# Side-chain changes in a minibinder modelled against PTS subunit IIA

The target was subunit IIA of a phosphotransferase system (PTS) sugar transporter from Pseudomonadota. The binding site combined a helical surface, an adjoining strand and nearby loops, and the binder was a 63-residue miniprotein that faced it with two helices. All structures and outcomes here came from a structural model and are plausible but untested predictions.

Target sequence: MNLISQILDPVRIRVDVAASARDGLFAAIGELCERDSGLAARKLVDALNQREKLGSTGLGMGIAIPHQRIKGLKEPLGAFLRTASPIPFDAPDGLPVSLFFVMLAPEQANETHLRLLAELAQMFSDKGFRDTLLSAPDSAAIAAAFQNWSLHAASERSSAV

Starting binder sequence: MLTEEEKKELLKKAYKLMRELYKEYKKRGDGDIEIVKNVFEIFKSELKDFDIDLSYDELKKLQ

A model of the two together, with the target as the first chain:
């Protein structure tokens, strides 16, 4: 099981989210992550806004990875949201964003935090994976896509059997 | 607060992870270098919180 799927519970996956701007998206993130984080939604939203002030967490190609280390968080926590329509997010390529992987981390996270970011980057630099997330019919399909993803497993795992 | 040795270890691991990303980008060859460059900027921002400078020029030389 890859690192990202270990922090992404399917109950924190949403598709066709009706947010039209960053504020609405971050509010949806706060609501989605509040129970499992044990922290108030407003605290999560404030932390993400503070990180975004340092520079957009957009990666380009319609993708963003909002992330922040949060005081009081016990375990890394992932969430995934696909908006109904792409929204402005100040991405470096100037394109609006519809795919959001949220990564909340304990305040003391260092190497593990970088490893998770690196795995997300590997996933999202895979065009086939991006296309799968864009066309997925529901959150279960999104969950399966993350759970089954590996760097080269689709072709190499088939060869090794 | 990270010690100087811990900062050095974290920097080495960040370069290793970025090299692995760049290597995989080359294997796929589908024009996603901008995603890898933008991830590098995120790593640089994350390490800046610890006064660690992640250098793109150093990353390129080590490839």
């Amino acid at each position: 099981m890859n690192l990202i799927s270990q922090i992404l519970d399917p109950v924190r996956i949403r598709v066709d989210v009706a947010a039209s701007a960053r504020d609405g998206l971050f509010a949806a993130i706060g609501e989605l992550c509040e129970r499992d984080s044990g922290l108030a939604a407003r605290k999560l939203v404030d932390a993400l806004n503070q990180r975004e002030k340092l520079g957009s967490t957009g990666l380009g190609m319609g993708i963003a990875i909002p992330h922040q280390r949060i005081k009081g968080l016990k375990e890394p926590l992932g969430a995934f949201l696909r908006t109904a329509s792409p929204i402005p997010f100040d991405a470096p390529d100037g394109l609006p964003v519809s795919l959001f992987f949220v990564m909340l981390a304990p305040e003391q996270a260092n190497e593990t935090h970088l490893r998770l970011l690196a795995e997300l980057a590997q996933m999202f630099s895979d065009k086939g994976f991006r296309d799968t997330l864009l066309s997925a019919p529901d959150s279960a399909a999104i969950a399966a896509a993350f759970q089954n993803w590996s760097l080269h497993a689709a072709s190499e795992r088939s060869s090794a059997v | 607060m990270l010690t100087e040795e811990e900062k050095k270890e974290l920097l080495k691991k960040a370069y290793k992870l970025m090299r692995e990303l760049y290597k995989e980008y080359k294997k796929r060859g589908d024009g996603d270098i901008e995603i890898v460059k933008n991830v590098f900027e995120i790593f640089k921002s994350e390490l800046k919180d610890f006064d660690i400078d992640l250098s793109y020029d150093e990353l390129k030389k080590l490839q």

On the target, the helical surface ran from Asn110 to Ser125, the strand carried His67 and Arg69, and a loop spanned Ser56 to Met61, just beyond Arg51 and Leu54. Each trial mutated the working design, the best binder up to that point, and was compared with it.

## Helix 1 and the end of helix 2

Trial 1, Leu10→Ile/Glu24→Tyr/Phe50→Glu, was computed to be unfavorable. The binder adopted a different pose. Ile10 lay against target Ala118 instead of Asn110, Glu111 and Leu114, while Tyr24 reached target Met61 and Asp93. Glu50 met target Leu114, whereas Phe50 had rested on Arg69 and Asn110. With the whole binder displaced, no single mutation could be blamed.

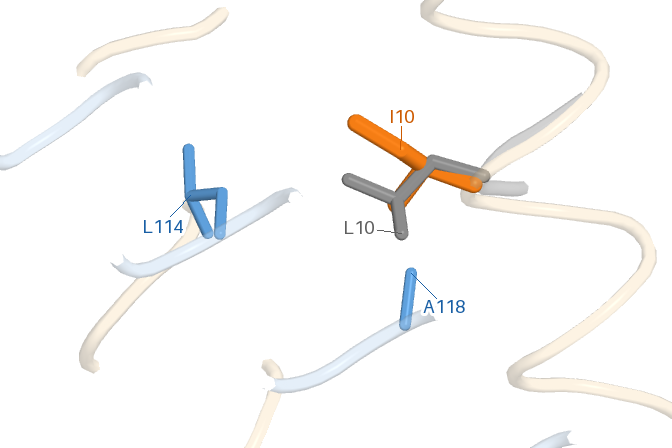
Leu10→Ile near target Leu114 and Ala118, with the old binder laid onto the new pose; the old side chain is gray, the new one orange and the target's residues blue. In every panel, a dashed line is a polar contact in that particular model; the text counts only contacts that most of the models share.

With Lys13→Arg/Arg28→Tyr in trial 2, the modelled interface deteriorated. Arg13 preserved the salt bridge to target Glu111. Tyr28, however, found no stable partner, whereas the arginine had touched target Asp126 and hydrogen-bonded to the backbone of Gln122. That loss was the more likely cause.

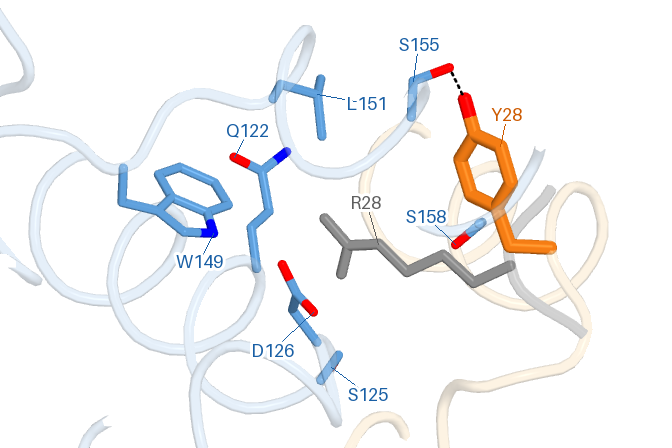
Arg28→Tyr, with target residues including Gln122, Ser125 and Asp126.

Trial 3 introduced Asp32→Glu/Phe50→Tyr and was expected to reduce affinity. Tyr50 added hydrogen bonds to target Arg69 and the backbone of Ala109 and Asn110, while Glu32 lost the aspartate's marginal contacts. Elsewhere, binder Glu46 lost its salt bridge to target Arg51, and binder Lys13 approached the like-charged target Arg115. These costs may have outweighed the new bonds.

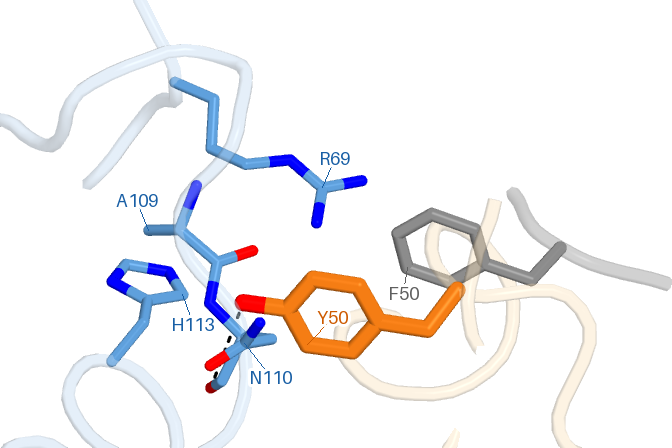
Phe50→Tyr, with target Arg69, Ala109, Asn110 and His113.

## Helix 2 at the target strand and loop

Glu34→Asn/Ile42→Val, in trial 4, was computed to be unfavorable. Position 34 only grazed target Leu59 in either form. Val42 kept contact with target His67 and met Leu117 but no longer reached Ile65, suggesting that the smaller side chain filled this hydrophobic space less well. The starting binder remained the working design.

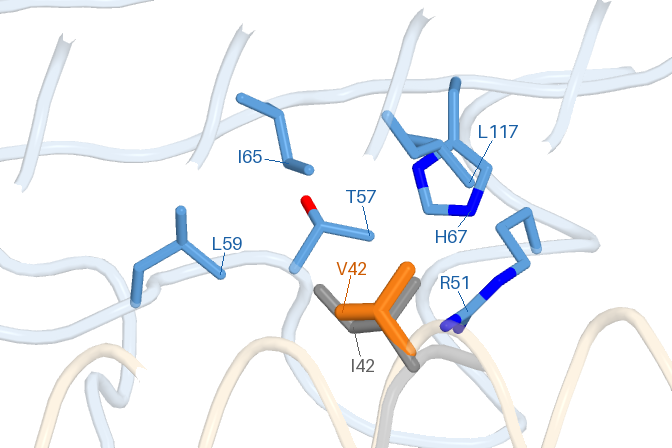
Ile42→Val, with target residues including Ile65, His67 and Leu117.

In trial 5, Leu21→Ile/Glu46→Asp, the modelled interface improved. Ile21 kept target Ala118 but gave up Ala121 and Gln122. Asp46 retained the salt bridge to target Arg51 and the hydrogen bond to His67, and now rested against that histidine, but lost the glutamate's links to Arg69 and His113. Binder Ile42 shifted from target His67 to Thr57. A shorter, less flexible acid may have fitted better, although the contacts gave no clear explanation. Both mutations were carried forward.

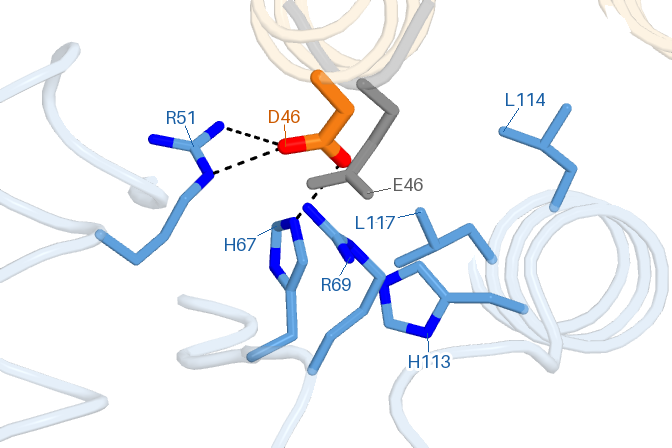
Glu46→Asp, with target residues including Arg51, His67, Arg69 and His113.

Trial 6, Ile35→Asp/Asn38→Ala, was expected to reduce affinity. Ile35 had covered target Leu59, Met61, Phe124, Ser125 and Arg130, whereas Asp35 hardly reached this largely nonpolar patch. Ala38 could not make the asparagine's hydrogen bond to the backbone of target Leu59, and binder Asp32 lost a salt bridge to target Arg130. New hydrogen bonds from binder Asp46 apparently did not compensate.

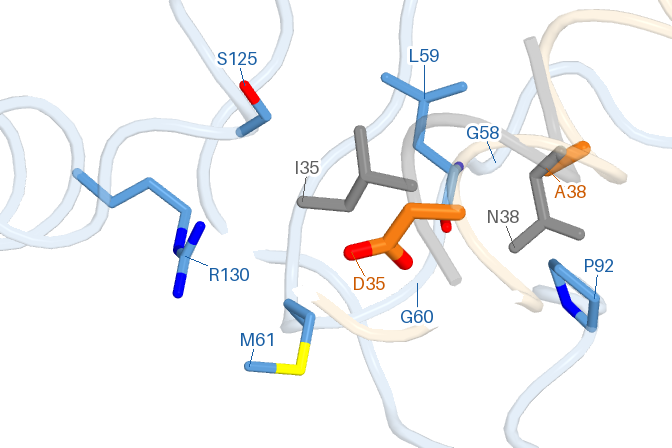
Ile35→Asp/Asn38→Ala, with target residues including Leu59, Met61, Pro92 and Ser125.

## The binder loop and its flanking helices

The modelled interface deteriorated with Asp30→Gly/Leu47→Phe in trial 7. Neither position had much target contact before or after. However, binder Arg28 lost its hydrogen bond to the backbone of target Gln122, and binder Phe50 left target Asn110. The effect was probably indirect, perhaps through a looser loop or altered helix packing.

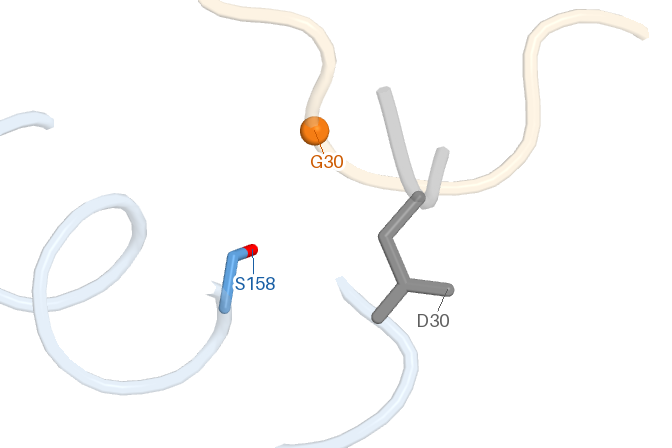
Asp30→Gly, with target Ser158.

Trial 8, Glu24→Asn/Ile35→Phe, was expected to enhance affinity. Asn24 exchanged a contact with target Leu151 for a hydrogen bond to Gln122. Phe35 retained target Leu59, Met61, Phe124 and Ser125 and reached Ala121 instead of Arg130, plausibly because a broad ring suited the nonpolar patch. Binder Ile42 also gained target Leu59, although binder Arg28 and Asp32 lost their bonds to target Gln122 and Arg130, respectively. The pair entered the working design, with their separate contributions unresolved.

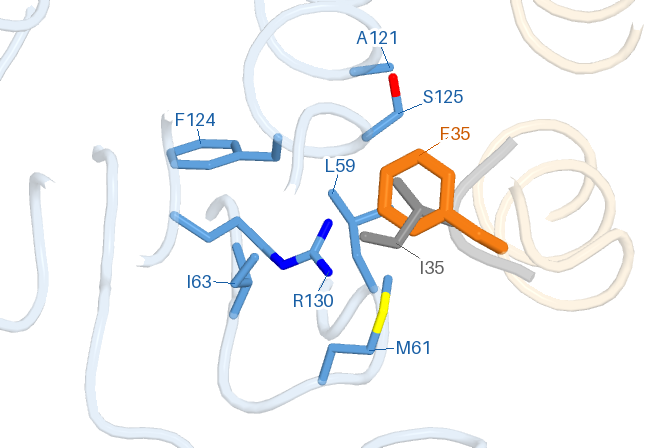
Ile35→Phe, with target residues including Leu59, Met61, Ala121 and Phe124.

Ala14→Lys/Arg28→Asp/Asp49→Leu, in trial 9, was computed to be strongly unfavorable. Lys14 had no lasting target contact, and Asp28 lost the arginine's hydrogen bond to target Ser125. Leu49 settled against target Leu54, but binder Phe43 separated from target Leu114. A long, charged residue in place of a small alanine may have disturbed the packing, as may the charge reversal at position 28.

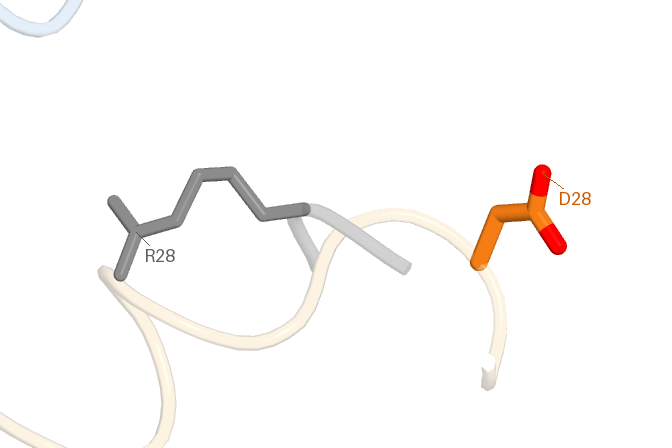
Arg28→Asp, with the old binder laid onto the new pose and no target residue close enough to be drawn.

Trial 10, Asp30→Ser/Glu34→Gln, left the modelled interface essentially unchanged. Neither position engaged the target consistently in either form, which probably explained why removing these charges mattered so little. The mutations were not retained.

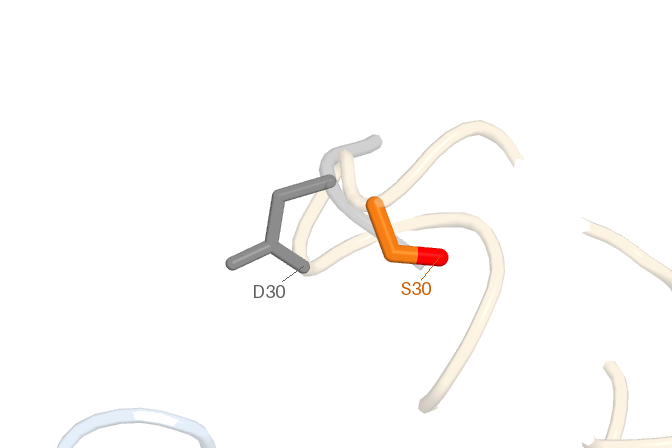
Asp30→Ser, with no target residue close enough to be drawn.

## Contacts along the target helix

Trial 11 combined Leu2→Tyr/Ile21→Thr/Phe50→Tyr and was expected to reduce affinity sharply. Tyr2 formed a hydrogen bond to target Asn110, and Tyr50 formed one to Arg69 while losing Asn110. Thr21 only brushed target Ala118 and Gln122, against which the isoleucine had been seated. Peripheral hydrogen bonds seemed a poor exchange for nonpolar packing in the middle of the site.

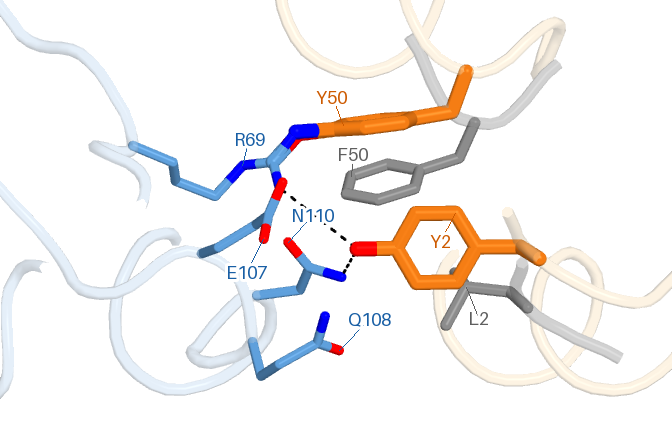
Leu2→Tyr/Phe50→Tyr, with target Arg69, Glu107, Gln108 and Asn110.

With Glu20→Tyr/Phe35→Lys in trial 12, the modelled interface deteriorated severely. The variant could not be placed reliably on the target, so its contacts were unknown. Glu20 had been marginal, whereas Phe35 had covered the patch around target Leu59, Met61 and Phe124. A charge at position 35 was therefore the likelier problem, consistent with the aspartate in trial 6.

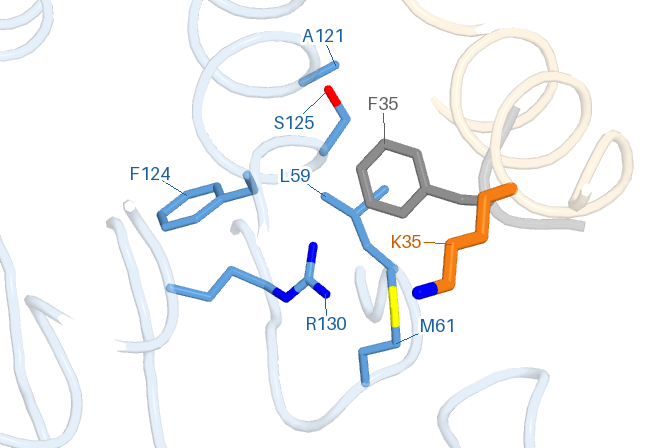
Phe35→Lys, with the variant laid onto the earlier design's pose near target Leu59, Met61, Ala121 and Phe124.

Trial 13, Glu20→Leu/Asn24→Thr, was computed to be unfavorable. Position 20 stayed at the fringe. Thr24 kept the hydrogen bond to target Gln122, and binder Arg28 regained one to its backbone, but positions 21 and 24 both lost their packing against it. A close fit around this glutamine may have mattered beyond hydrogen bonding alone.

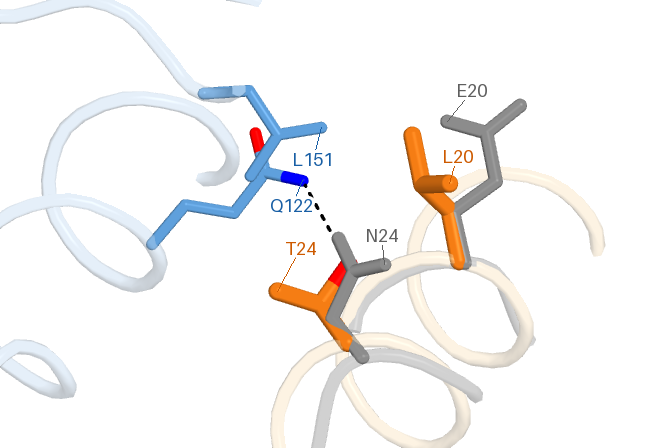
Glu20→Leu/Asn24→Thr, with target Gln122 and Leu151.

The isomer swaps of trial 14, Leu10→Ile/Ile42→Leu, were expected to reduce affinity. Ile10 kept target Asn110 but lost Leu114. Leu42 kept target Thr57 and Leu59 but traded Ile65 for His67. Despite gains at binder Arg28, Val39 and Leu47, side-chain shape appeared to matter: as with valine in trial 4, position 42 no longer reached target Ile65.

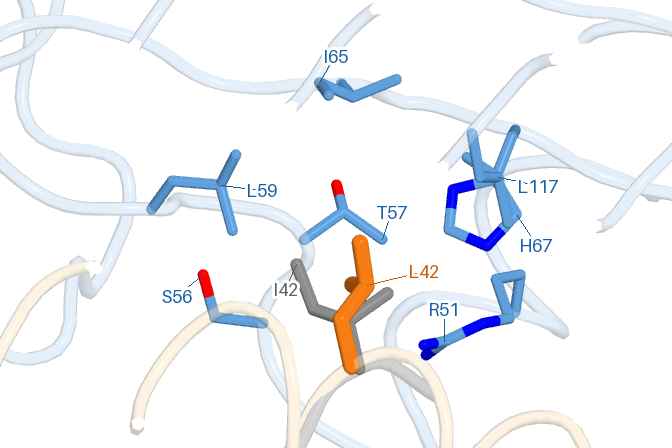
Ile42→Leu, with target residues including Thr57, Leu59, Ile65 and His67.

In trial 15, Leu17→Ser/Glu20→Arg, the modelled interface deteriorated. Leu17 had lain across target Leu114, Arg115 and Ala118, a surface that the small, polar serine scarcely reached. Arg20 was as marginal as the glutamate, so the lost hydrophobic cover was the probable cause.

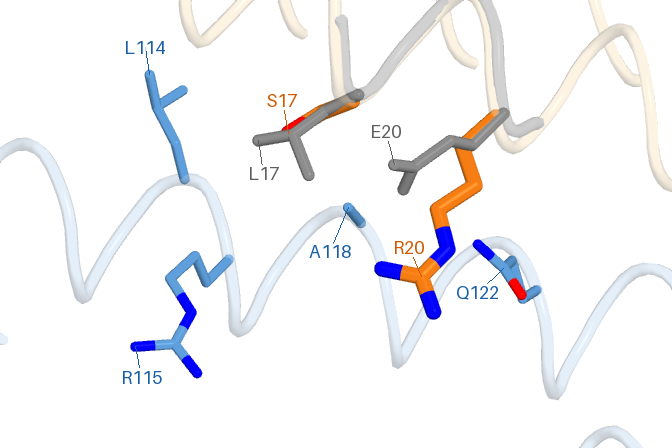
Leu17→Ser/Glu20→Arg, with target Leu114, Arg115, Ala118 and Gln122.

Trial 16, Lys13→Leu/Glu34→Gln/Phe50→Leu, was computed to be favorable. Leu13 gave up the salt bridge to target Glu111 but lay against Glu111, Leu114 and Arg115. Gln34 remained out of contact, and Leu50 kept target Arg69 while losing Asn110. Binder Leu10 shifted from target Leu114 to Glu111, binder Arg28 bonded to the backbone of target Ser125, and binder Lys16 came near the like-charged target Arg115. Broader nonpolar packing at position 13 was a plausible, though not isolated, source of the gain. All three mutations joined the working design.

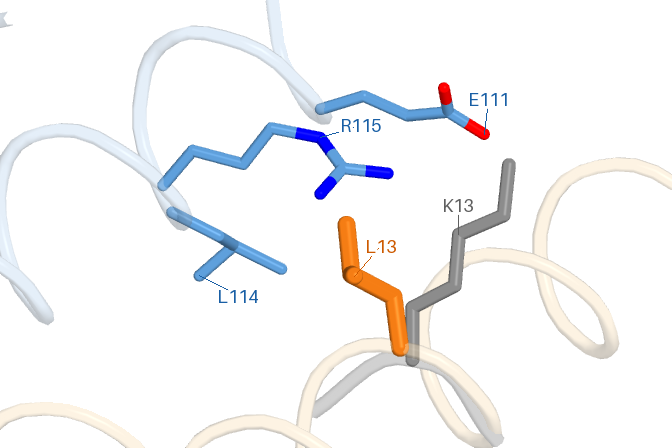
Lys13→Leu, with target Glu111, Leu114 and Arg115.

Arg28→Asn/Phe43→Ile/Ser45→Thr, in trial 17, was computed to be roughly neutral. Asn28 moved from target Ser125 to Ser155 and Ser158. Ile43 lost most of the phenylalanine's contact with target Leu114, Leu117 and Ala118, while Thr45 settled against target Arg51 and Leu54. Binder Asp30 gained a salt bridge to target Arg130. Gains and losses may have cancelled, and the working design was kept.

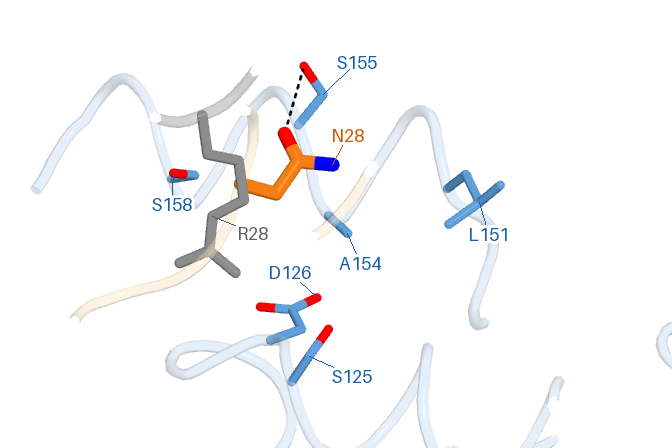
Arg28→Asn, with target residues including Ser125, Asp126, Ser155 and Ser158.

## The resulting interface

The best design was that of trial 16, carrying Lys13→Leu/Leu21→Ile/Glu24→Asn/Glu34→Gln/Ile35→Phe/Glu46→Asp/Phe50→Leu. Its interface was modelled with confidence and was computed to be far more favorable than the starting one.

Final binder sequence: MLTEEEKKELLKLAYKLMREIYKNYKKRGDGDIQFVKNVFEIFKSDLKDLDIDLSYDELKKLQ

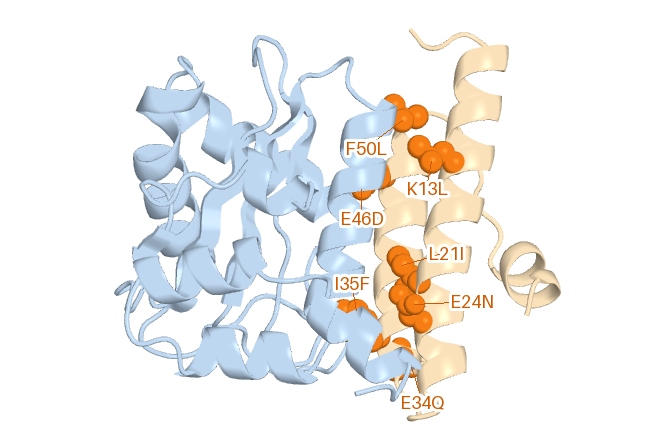
The whole final complex, with the target pale blue, the binder pale orange and the side chains that differ from the start as orange spheres.

Because mutations were always combined, preferences at single positions remained inferences. On helix 1, the predictions favored a nonpolar stripe of Leu10, Leu13, Leu17 and Ile21 along the target helix from Asn110 to Gln122. On helix 2, they favored Phe35 over the patch formed by target Leu59, Met61, Ala121 and Phe124, and Ile42 against target Thr57, Leu59 and Ile65. Binder Phe43 covered target Leu114, Leu117 and Ala118, although isoleucine was tolerated alongside other changes.

The favored polar residues were short and had definite partners: binder Asn24 with target Gln122, binder Asn38 with the backbone of target Leu59, and binder Asp46 with target Arg51 and His67. Binder positions 30 and 34 accepted serine and glutamine together with little effect.

The predictions argued against a charge at binder position 35, small polar residues at 17 or 21, valine or leucine at 42, and tyrosine or aspartate at 28. Extra hydrogen bonds at the rim, such as those of binder Tyr50, did not yield a better modelled interface when established contacts were lost elsewhere.